# Designing an antibody against the PRC barrel domain of RimM

The target is the PRC barrel domain of ribosome maturation factor RimM from Photobacterium profundum: GEEFYWRELYGMSVVTTEGYDLGKVTDILETGSNDVLVVKANLKDAFGQKERLIPFLDEQVIKSIDRTAQRIEVDWDPGF

The starting antibody Fv, numbered sequentially along each chain: VH: QVQLQESGPGLVKPSETLSLTCTVSGFSVSNSALHWVRQAPGKGLEWLGVILGNYVAIYNTPFTSRLTISVDTSKNQFSLKLSSVTAADTAVYYCARDIQGAFSHWGQGTLVTVSS VL: EIVLTQSPDFQSVTPKEKVTITCRASQSIDDILHWYQQKPDQSPKLLIKHASTLVSGIPSRFSGSGSGTDFTLTINSLEAEDAATYYCQQDDRGLYTFGQGTKLEIK

In silico complex, binder last:
């Protein structure tokens, strides 16, 4: 099921289309509609964030998933 | 200047739907995490849910079957609908803006009384 | 679900005393813990974010400390205007919870 695919995302780096490293996936929230990536921010995050909630919306927010590089590319405002 | 202001009926009958709107200025609802929090008379704060821009809402577990939070980007507003209300839903309802996980800005709150 | 338990529920204090309020999380939340002050008939006001960061405009007599499960809000020299109810709040993994509150009254 979808839980099986979500395990592959844990630990991946999440980077914006502008190249900003938002952190690493530590959890996924299943909301009954669009799921949400829980992304733990890097230490000394430039935007002061400790954790980010990033909607898992294919094409709209999630731009690519590279399993070899262990990276998820997102269109997301780091200051959200 | 960041401001949030709740509006809606102050009296709702049992079994009906409580409906509130938060009007926001100084920032965009589409690029914000926006919350509803309530406080029953003489009681503590209770988190109801959050909406992430116009993407997705996350609800506190007891409310998942009754609560809908939505956004109107054209009016820079977000709303709460709570169905099947009882006297236990009587509270002051606040909207609040989340910055870095903390509620940095709050509306003034609006009392909603559920009574026959 | 993460539960935040505050202590004490209520405290009557004398001006200029040092006051300590605690908040305990049922599991580790790192430093993702915030403190609010709420006066009667007012909205809550953010005092401290991320356990220890004082919000701009909040008097320096307020401070926060802690990490993991045990957190403390300290008012170093209490003033009469500090009579209020204080809440801790966490935001782990998209779920937000408040402590039950600590009411401070001035003698």
């Amino acid at each position: 099921g979808e839980e099986f695919y979500w395990r592959e995302l844990y630990g991946m780096s999440v980077v914006t289309t502008e190249g900003y490293d938002l952190g690493k996936v530590t959890d996924i929230l299943e909301t009954g509609s669009n799921d949400v990536l829980v992304v733990k921010a890097n230490l000394k995050d430039a935007f002061g964030q400790k954790e980010r909630l990033i909607p898992f919306l294919d094409e709209q927010v999630i731009k690519s998933i590279d399993r070899t590089a262990q990276r998820i590319e997102v269109d997301w405002d780091p200051g959200f | 200047q960041v401001q949030l202001q709740e509006s809606g009926p102050g009296l709702v009958k049992p079994s009906e739907t409580l409906s509130l709107t938060c009007t926001v200025s100084g920032f965009s609802v589409s690029n914000s995490a926006l919350h509803w929090v309530r406080q029953a008379p003489g009681k503590g704060l209770e988190w109801l849910g959050v909406i992430l821009g116009n993407y997705v809402a996350i609800y506190n577990t007891p409310f998942t079957s009754r609560l809908t939070i939505s956004v109107d980007t054209s009016k820079n507003q977000f709303s709460l609908k709570l169905s099947s209300v009882t006297a236990a839903d009587t509270a002051v309802y606040y909207c609040a803006r989340d910055i870095q996980g903390a509620f940095s800005h709050w509306g003034q709150g609006t009392l909603v009384t559920v009574s026959s | 679900e993460i539960v935040l338990t505050q202590s004490p529920d209520f405290q009557s204090v004398t001006p200029k005393e040092k006051v300590t309020i605690t908040c305990r999380a049922s599991q580790s939340i790192d430093d993702i813990l915030h403190w609010y002050q709420q006066k009667p008939d007012q909205s809550p006001k953010l005092l401290i974010k991320h356990a220890s960061t004082l919000v701009s405009g909040i008097p320096s007599r307020f401070s926060g400390s802690g990490s993991g499960t045990d957190f403390t809000l300290t008012i170093n020299s209490l003033e009469a205007e500090d009579a209020a109810t204080y809440y801790c709040q966490q935001d782990d993994r998209g779920l937000y919870t408040f402590g039950q509150g600590t009411k401070l009254e001035i003698k």

Every structure and effect on binding described here comes from computation, not from measurement.

## The light chain at target K50

Light-chain D31, in CDR-L1, forms a salt bridge with target K50. What happens when D31N keeps its shape but removes its charge?

Computed binding goes down. The asparagine only grazes K50, and the neighbouring bridge from light-chain D30 to target K40 also disappears. The charge probably helps hold this loop against the target's lysines.

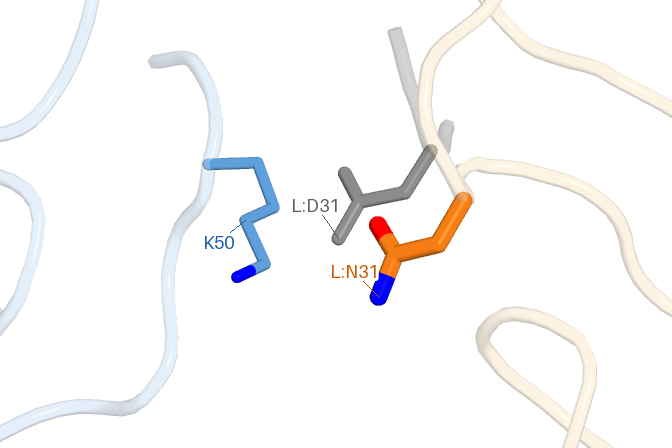
Light-chain D31N beside target K50, with the old side chain gray, the new one orange and the target blue. Here and below, any dashes link polar atoms that lie close in one sampled model; the discussion ignores those that don't recur across predictions.

What about light-chain D31E, which offers target K50 the same charge on a longer side chain?

The predicted effect is probably negative, so aspartate stays. Glutamate keeps the salt bridge and also lies against K50, so the contacts do not explain a loss. A more flexible side chain may cost more to hold in place.

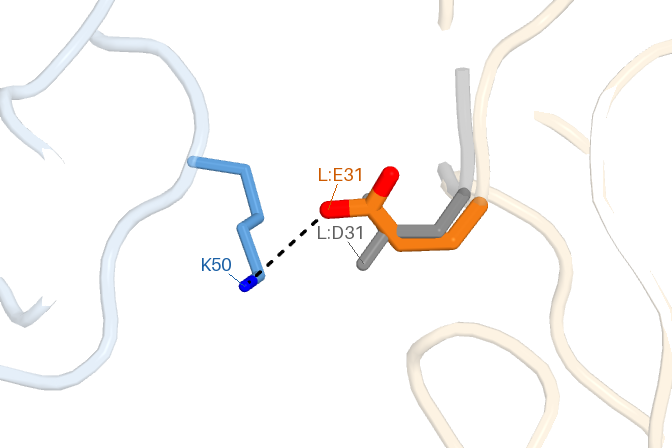
Light-chain D31E beside target K50.

## CDR-H2 and the first loop of each chain

In CDR-H2, heavy-chain G53 brushes target F80, while heavy-chain I58 lightly touches target L29, T31, V36 and L53. How does G53I + I58W, enlarging both, fare?

It scores far below the starting design. The mutant cannot be placed reliably on the target, leaving no contacts to interpret. Crowding is plausible, but neither change can be blamed alone.

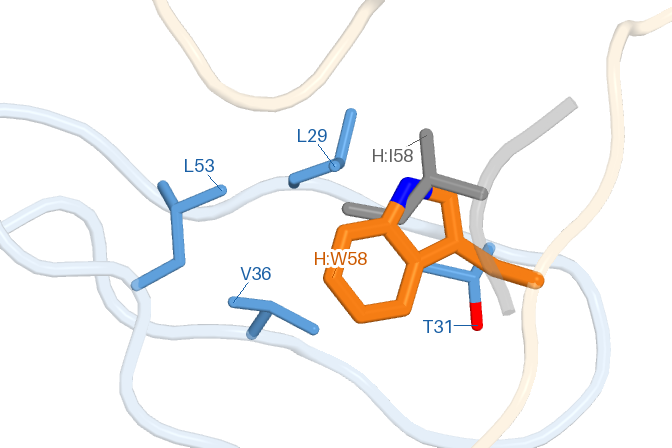
Heavy-chain I58W with target L29, T31, V36 and L53.

Back in CDR-L1, what if light-chain D31V replaces the salt bridge to target K50 with a small hydrophobic side chain?

This is predicted to be deleterious. Valine hardly reaches K50, and light-chain D30 again loses its bridge to target K40. Together with the asparagine and glutamate mutants, this suggests that position 31 needs a negative charge, probably on a short side chain.

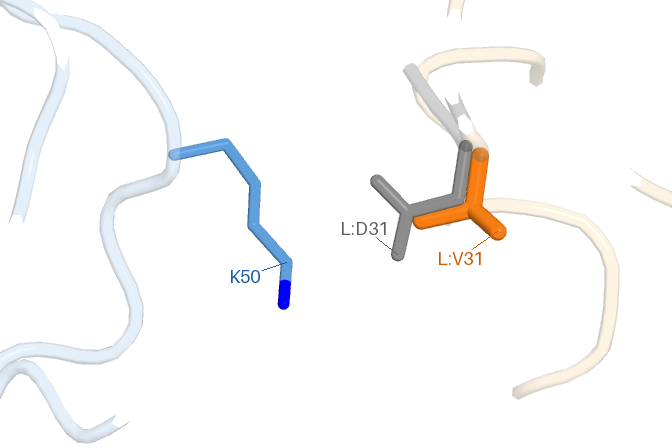
Light-chain D31V beside target K50.

Heavy-chain A33, in CDR-H1, just reaches target F80, and heavy-chain D98, in CDR-H3, has no lasting target contact. What does lengthening both with A33Q + D98E do?

The pair is predicted to be neutral and is not kept. Glutamine rests on F80 and hydrogen-bonds to its backbone, but heavy-chain N31 loses a hydrogen bond to target D77. The glutamate still finds no steady target partner. Gains and losses may cancel.

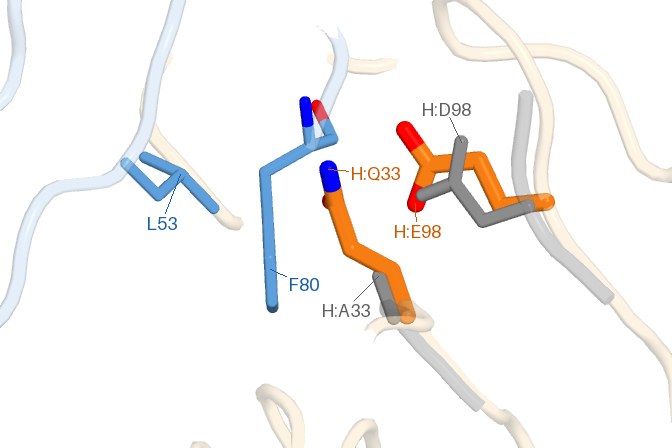
Heavy-chain A33Q + D98E with target L53 and F80.

Heavy-chain Y55, in CDR-H2, lies against target P55, L57, Q60, V61 and W76 and makes a backbone hydrogen bond to target N34. How does the smaller ring of Y55H compare?

It is predicted to destabilize the complex greatly. Histidine retains only the contact with L57. It is probably too polar, and poorly shaped, to cover this largely hydrophobic patch.

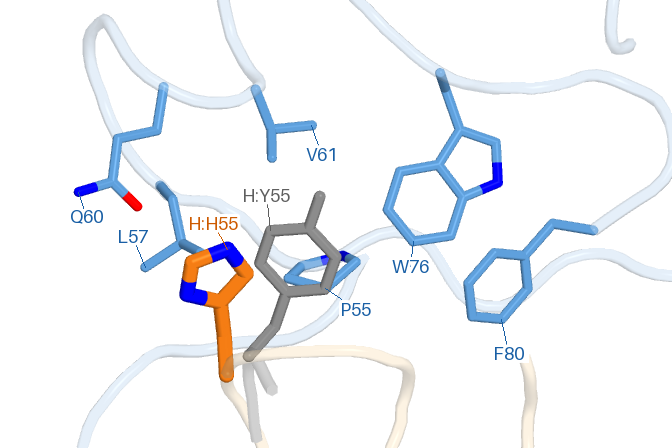
Heavy-chain Y55H with target P55, L57, Q60, V61, W76 and F80.

What if heavy-chain A33, with its glancing touch on target F80, takes the single change A33P?

Computed binding goes up, and this mutant becomes the best design so far. Proline packs against F80, although the bond between heavy-chain N31 and target D77 is lost. Its compact ring suits an aromatic partner and may also stiffen the loop.

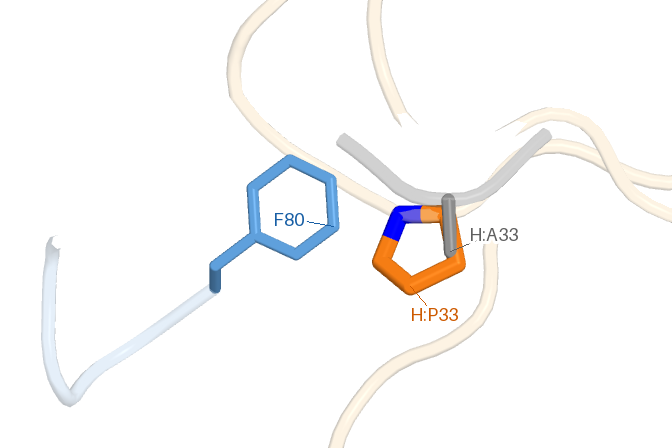
Heavy-chain A33P beside target F80.

## Around target V36 and L53

Heavy-chain V56, in CDR-H2, nestles among target T31, N34, V36 and P55. What follows when V56G removes its side chain?

The predicted effect is negative. Glycine makes no lasting target contact, and heavy-chain L52 shifts from target L53 to P55. Heavy-chain I58 now reaches target V36, but the neighbours apparently cannot replace the surface that valine buries.

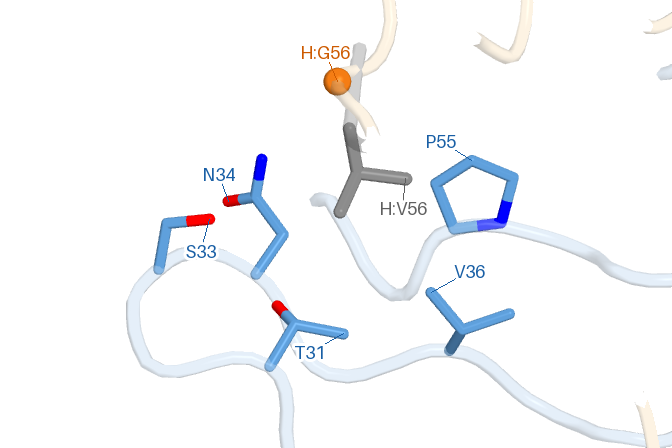
Heavy-chain V56G with target T31, S33, N34, V36 and P55.

Light-chain G94, in CDR-L3, skims target L29, E51 and L53. What comes of adding a hydrophobic side chain with G94L?

Computed binding goes down sharply. Leucine does contact L29 and L53, but heavy-chain L52 loses target L53, and heavy-chain V56 loses target T31 and V36. The added bulk seems to displace the heavy chain, so a new contact must be weighed against those it disturbs.

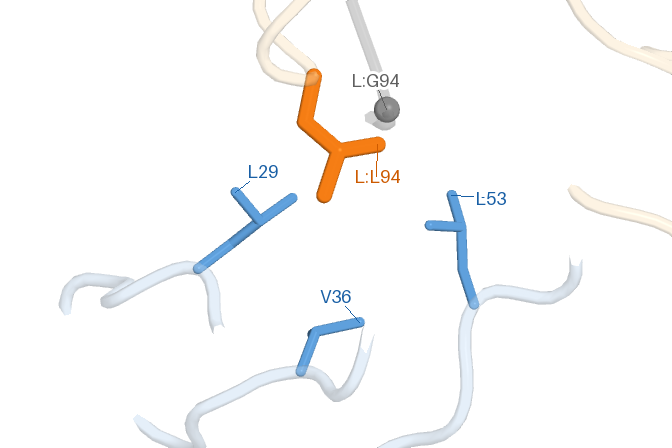
Light-chain G94L with target L29, V36 and L53.

Returning to heavy-chain V56 and its target partners T31, N34, V36 and P55, how does the larger V56L fare?

It is predicted to be neutral, and valine stays. Leucine keeps all those partners except T31. Set beside the glycine mutant, this suggests that having a hydrophobic side chain here matters more than its exact shape.

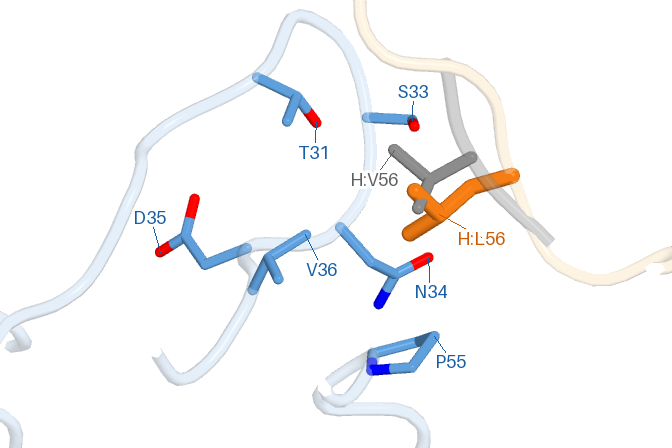
Heavy-chain V56L with target T31, S33, N34, D35, V36 and P55.

## The loops facing target K50, E51 and F80

Light-chain I32, in CDR-L1, leans on target K50, while light-chain L95, in CDR-L3, has no steady target partner. What is the effect of I32L + L95R?

The pair is predicted to stabilize the complex, and both changes are carried forward. Leucine still leans on K50 and arginine makes no lasting target contact, but heavy-chain L52 gains target V36 and P55. The benefit may be indirect, through how the antibody sits, and cannot be assigned to either change.

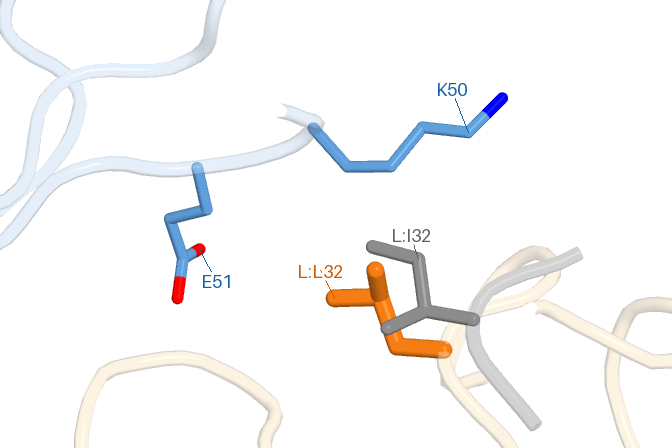
Light-chain I32L with target K50 and E51.

Heavy-chain P33 rests on target F80. What if P33L offers that ring a larger, more flexible hydrophobic partner?

This mutant scores below the best design so far. Leucine also touches F80, and heavy-chain N31 regains its bond to target D77, but heavy-chain L52 loses target V36, P55 and F80. Proline may leave that neighbour better placed.

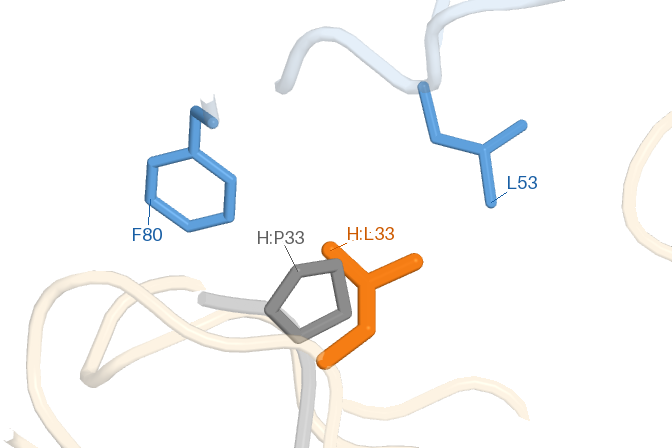
Heavy-chain P33L with target L53 and F80.

Light-chain L32 lies against target K50. How does a polar ring, introduced by L32H, do here?

The predicted effect is negative. Histidine contacts both K50 and target E51, and light-chain D91 comes close to the like charge of E51. The contacts give no clear cause, though an aliphatic side chain may better suit the hydrocarbon stem of the lysine.

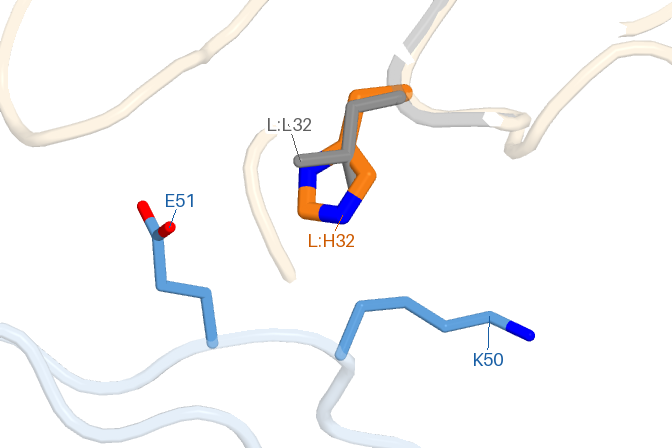
Light-chain L32H with target K50 and E51.

Heavy-chain G53 scarcely meets target F80, and light-chain H50, in CDR-L2, sits against target K50. What happens with heavy-chain G53V + light-chain H50Y?

The pair is predicted to be strongly deleterious. Tyrosine keeps K50 and valine reaches target W76 and F80, but heavy-chain P33 and L52 lose F80, and heavy-chain Y55 loses target P55. As with G53I + I58W, a branched residue at position 53 may distort CDR-H2, though neither mutant isolates that change.

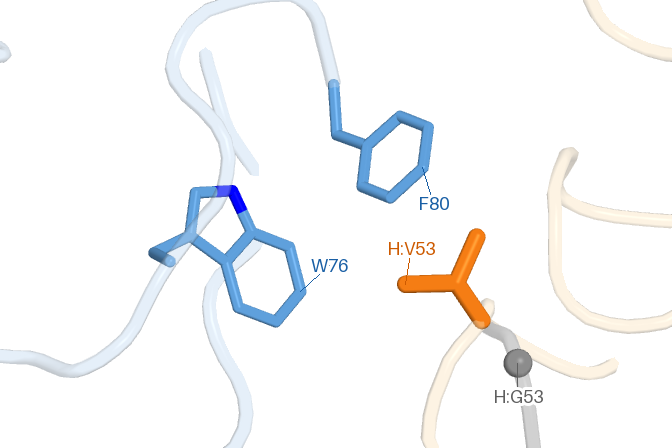
Heavy-chain G53V with target W76 and F80.

What if heavy-chain P33Q swaps the proline resting on target F80 for a long polar side chain?

Computed binding goes down. Glutamine maintains the F80 contact, while heavy-chain L52 loses target P55 and heavy-chain V56 loses target N34. Since proline, leucine and glutamine all reach F80, proline's advantage probably lies in its compactness or rigidity.

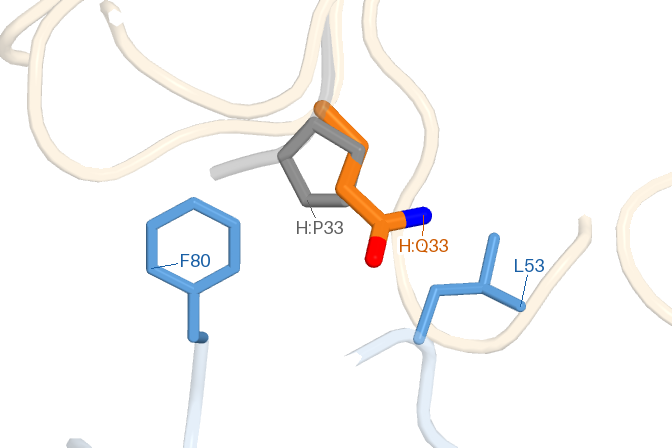
Heavy-chain P33Q with target L53 and F80.

Light-chain D92, in CDR-L3, holds its negative charge near that of target E51. What does the bulky, uncharged replacement D92F do?

It is predicted to be beneficial and is kept. Phenylalanine only brushes E51, while light-chain L32 gains contact with that glutamate. Relief of repulsion is a likelier reason than packing by the new ring, even though light-chain D91 now sits near E51.

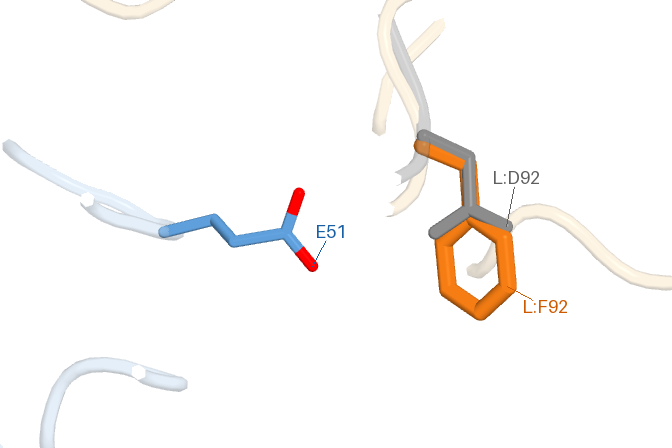
Light-chain D92F beside target E51.

## The patch around target W76

Heavy-chain Y55 still covers target P55, L57, Q60, V61 and W76. How does Y55L, hydrophobic but without a ring, compare?

Computed binding is about unchanged, and tyrosine stays. Leucine holds P55, L57 and W76, and elsewhere light-chain R93 regains a salt bridge with target D27. The contrast with histidine suggests that this patch values hydrophobic cover over aromaticity.

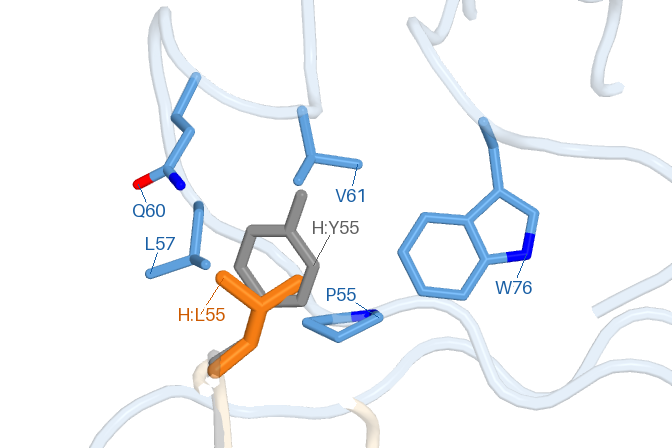
Heavy-chain Y55L with target P55, L57, Q60, V61 and W76.

## The whole interface

The best design overall carries heavy-chain A33P and light-chain I32L + D92F + L95R, and its predicted binding is far better than that of the start.

Its sequence: VH: QVQLQESGPGLVKPSETLSLTCTVSGFSVSNSPLHWVRQAPGKGLEWLGVILGNYVAIYNTPFTSRLTISVDTSKNQFSLKLSSVTAADTAVYYCARDIQGAFSHWGQGTLVTVSS VL: EIVLTQSPDFQSVTPKEKVTITCRASQSIDDLLHWYQQKPDQSPKLLIKHASTLVSGIPSRFSGSGSGTDFTLTINSLEAEDAATYYCQQDFRGRYTFGQGTKLEIK

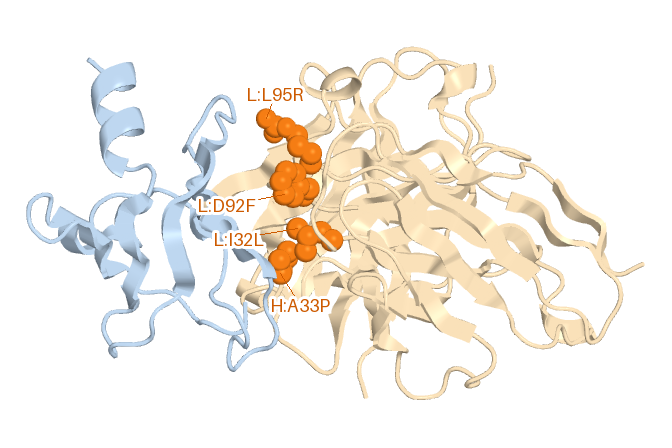
The final complex, with the target pale blue, the antibody pale orange and the side chains that differ from the start as orange spheres.

On the heavy chain, the predictions favor closely fitting hydrophobic side chains. Proline suits position 33 against target F80, and heavy-chain L52 spans target V36, L53, P55 and F80. Position 55 takes tyrosine or leucine over target P55, L57 and W76, and position 56 takes valine or leucine beside target V36.

On the light chain, they favor matching the local charge: aspartates at 30 and 31 facing target K40 and K50, but an uncharged residue at 92, here phenylalanine, near target E51. An aliphatic side chain suits position 32, with leucine there and arginine at 95 supported only as a pair. Light-chain R93, against target D27 and V38, and heavy-chain Q100, bonded to the backbone of target F47, also form part of the modelled interface, though no mutant tests them.

The predictions disfavor removing the charge at light-chain 31, placing histidine at heavy-chain 55 or light-chain 32, and stripping the side chain from heavy-chain 56. They also favor keeping glycine at light-chain 94 and, less certainly, heavy-chain 53, where added bulk appears to win contacts at its neighbours' expense.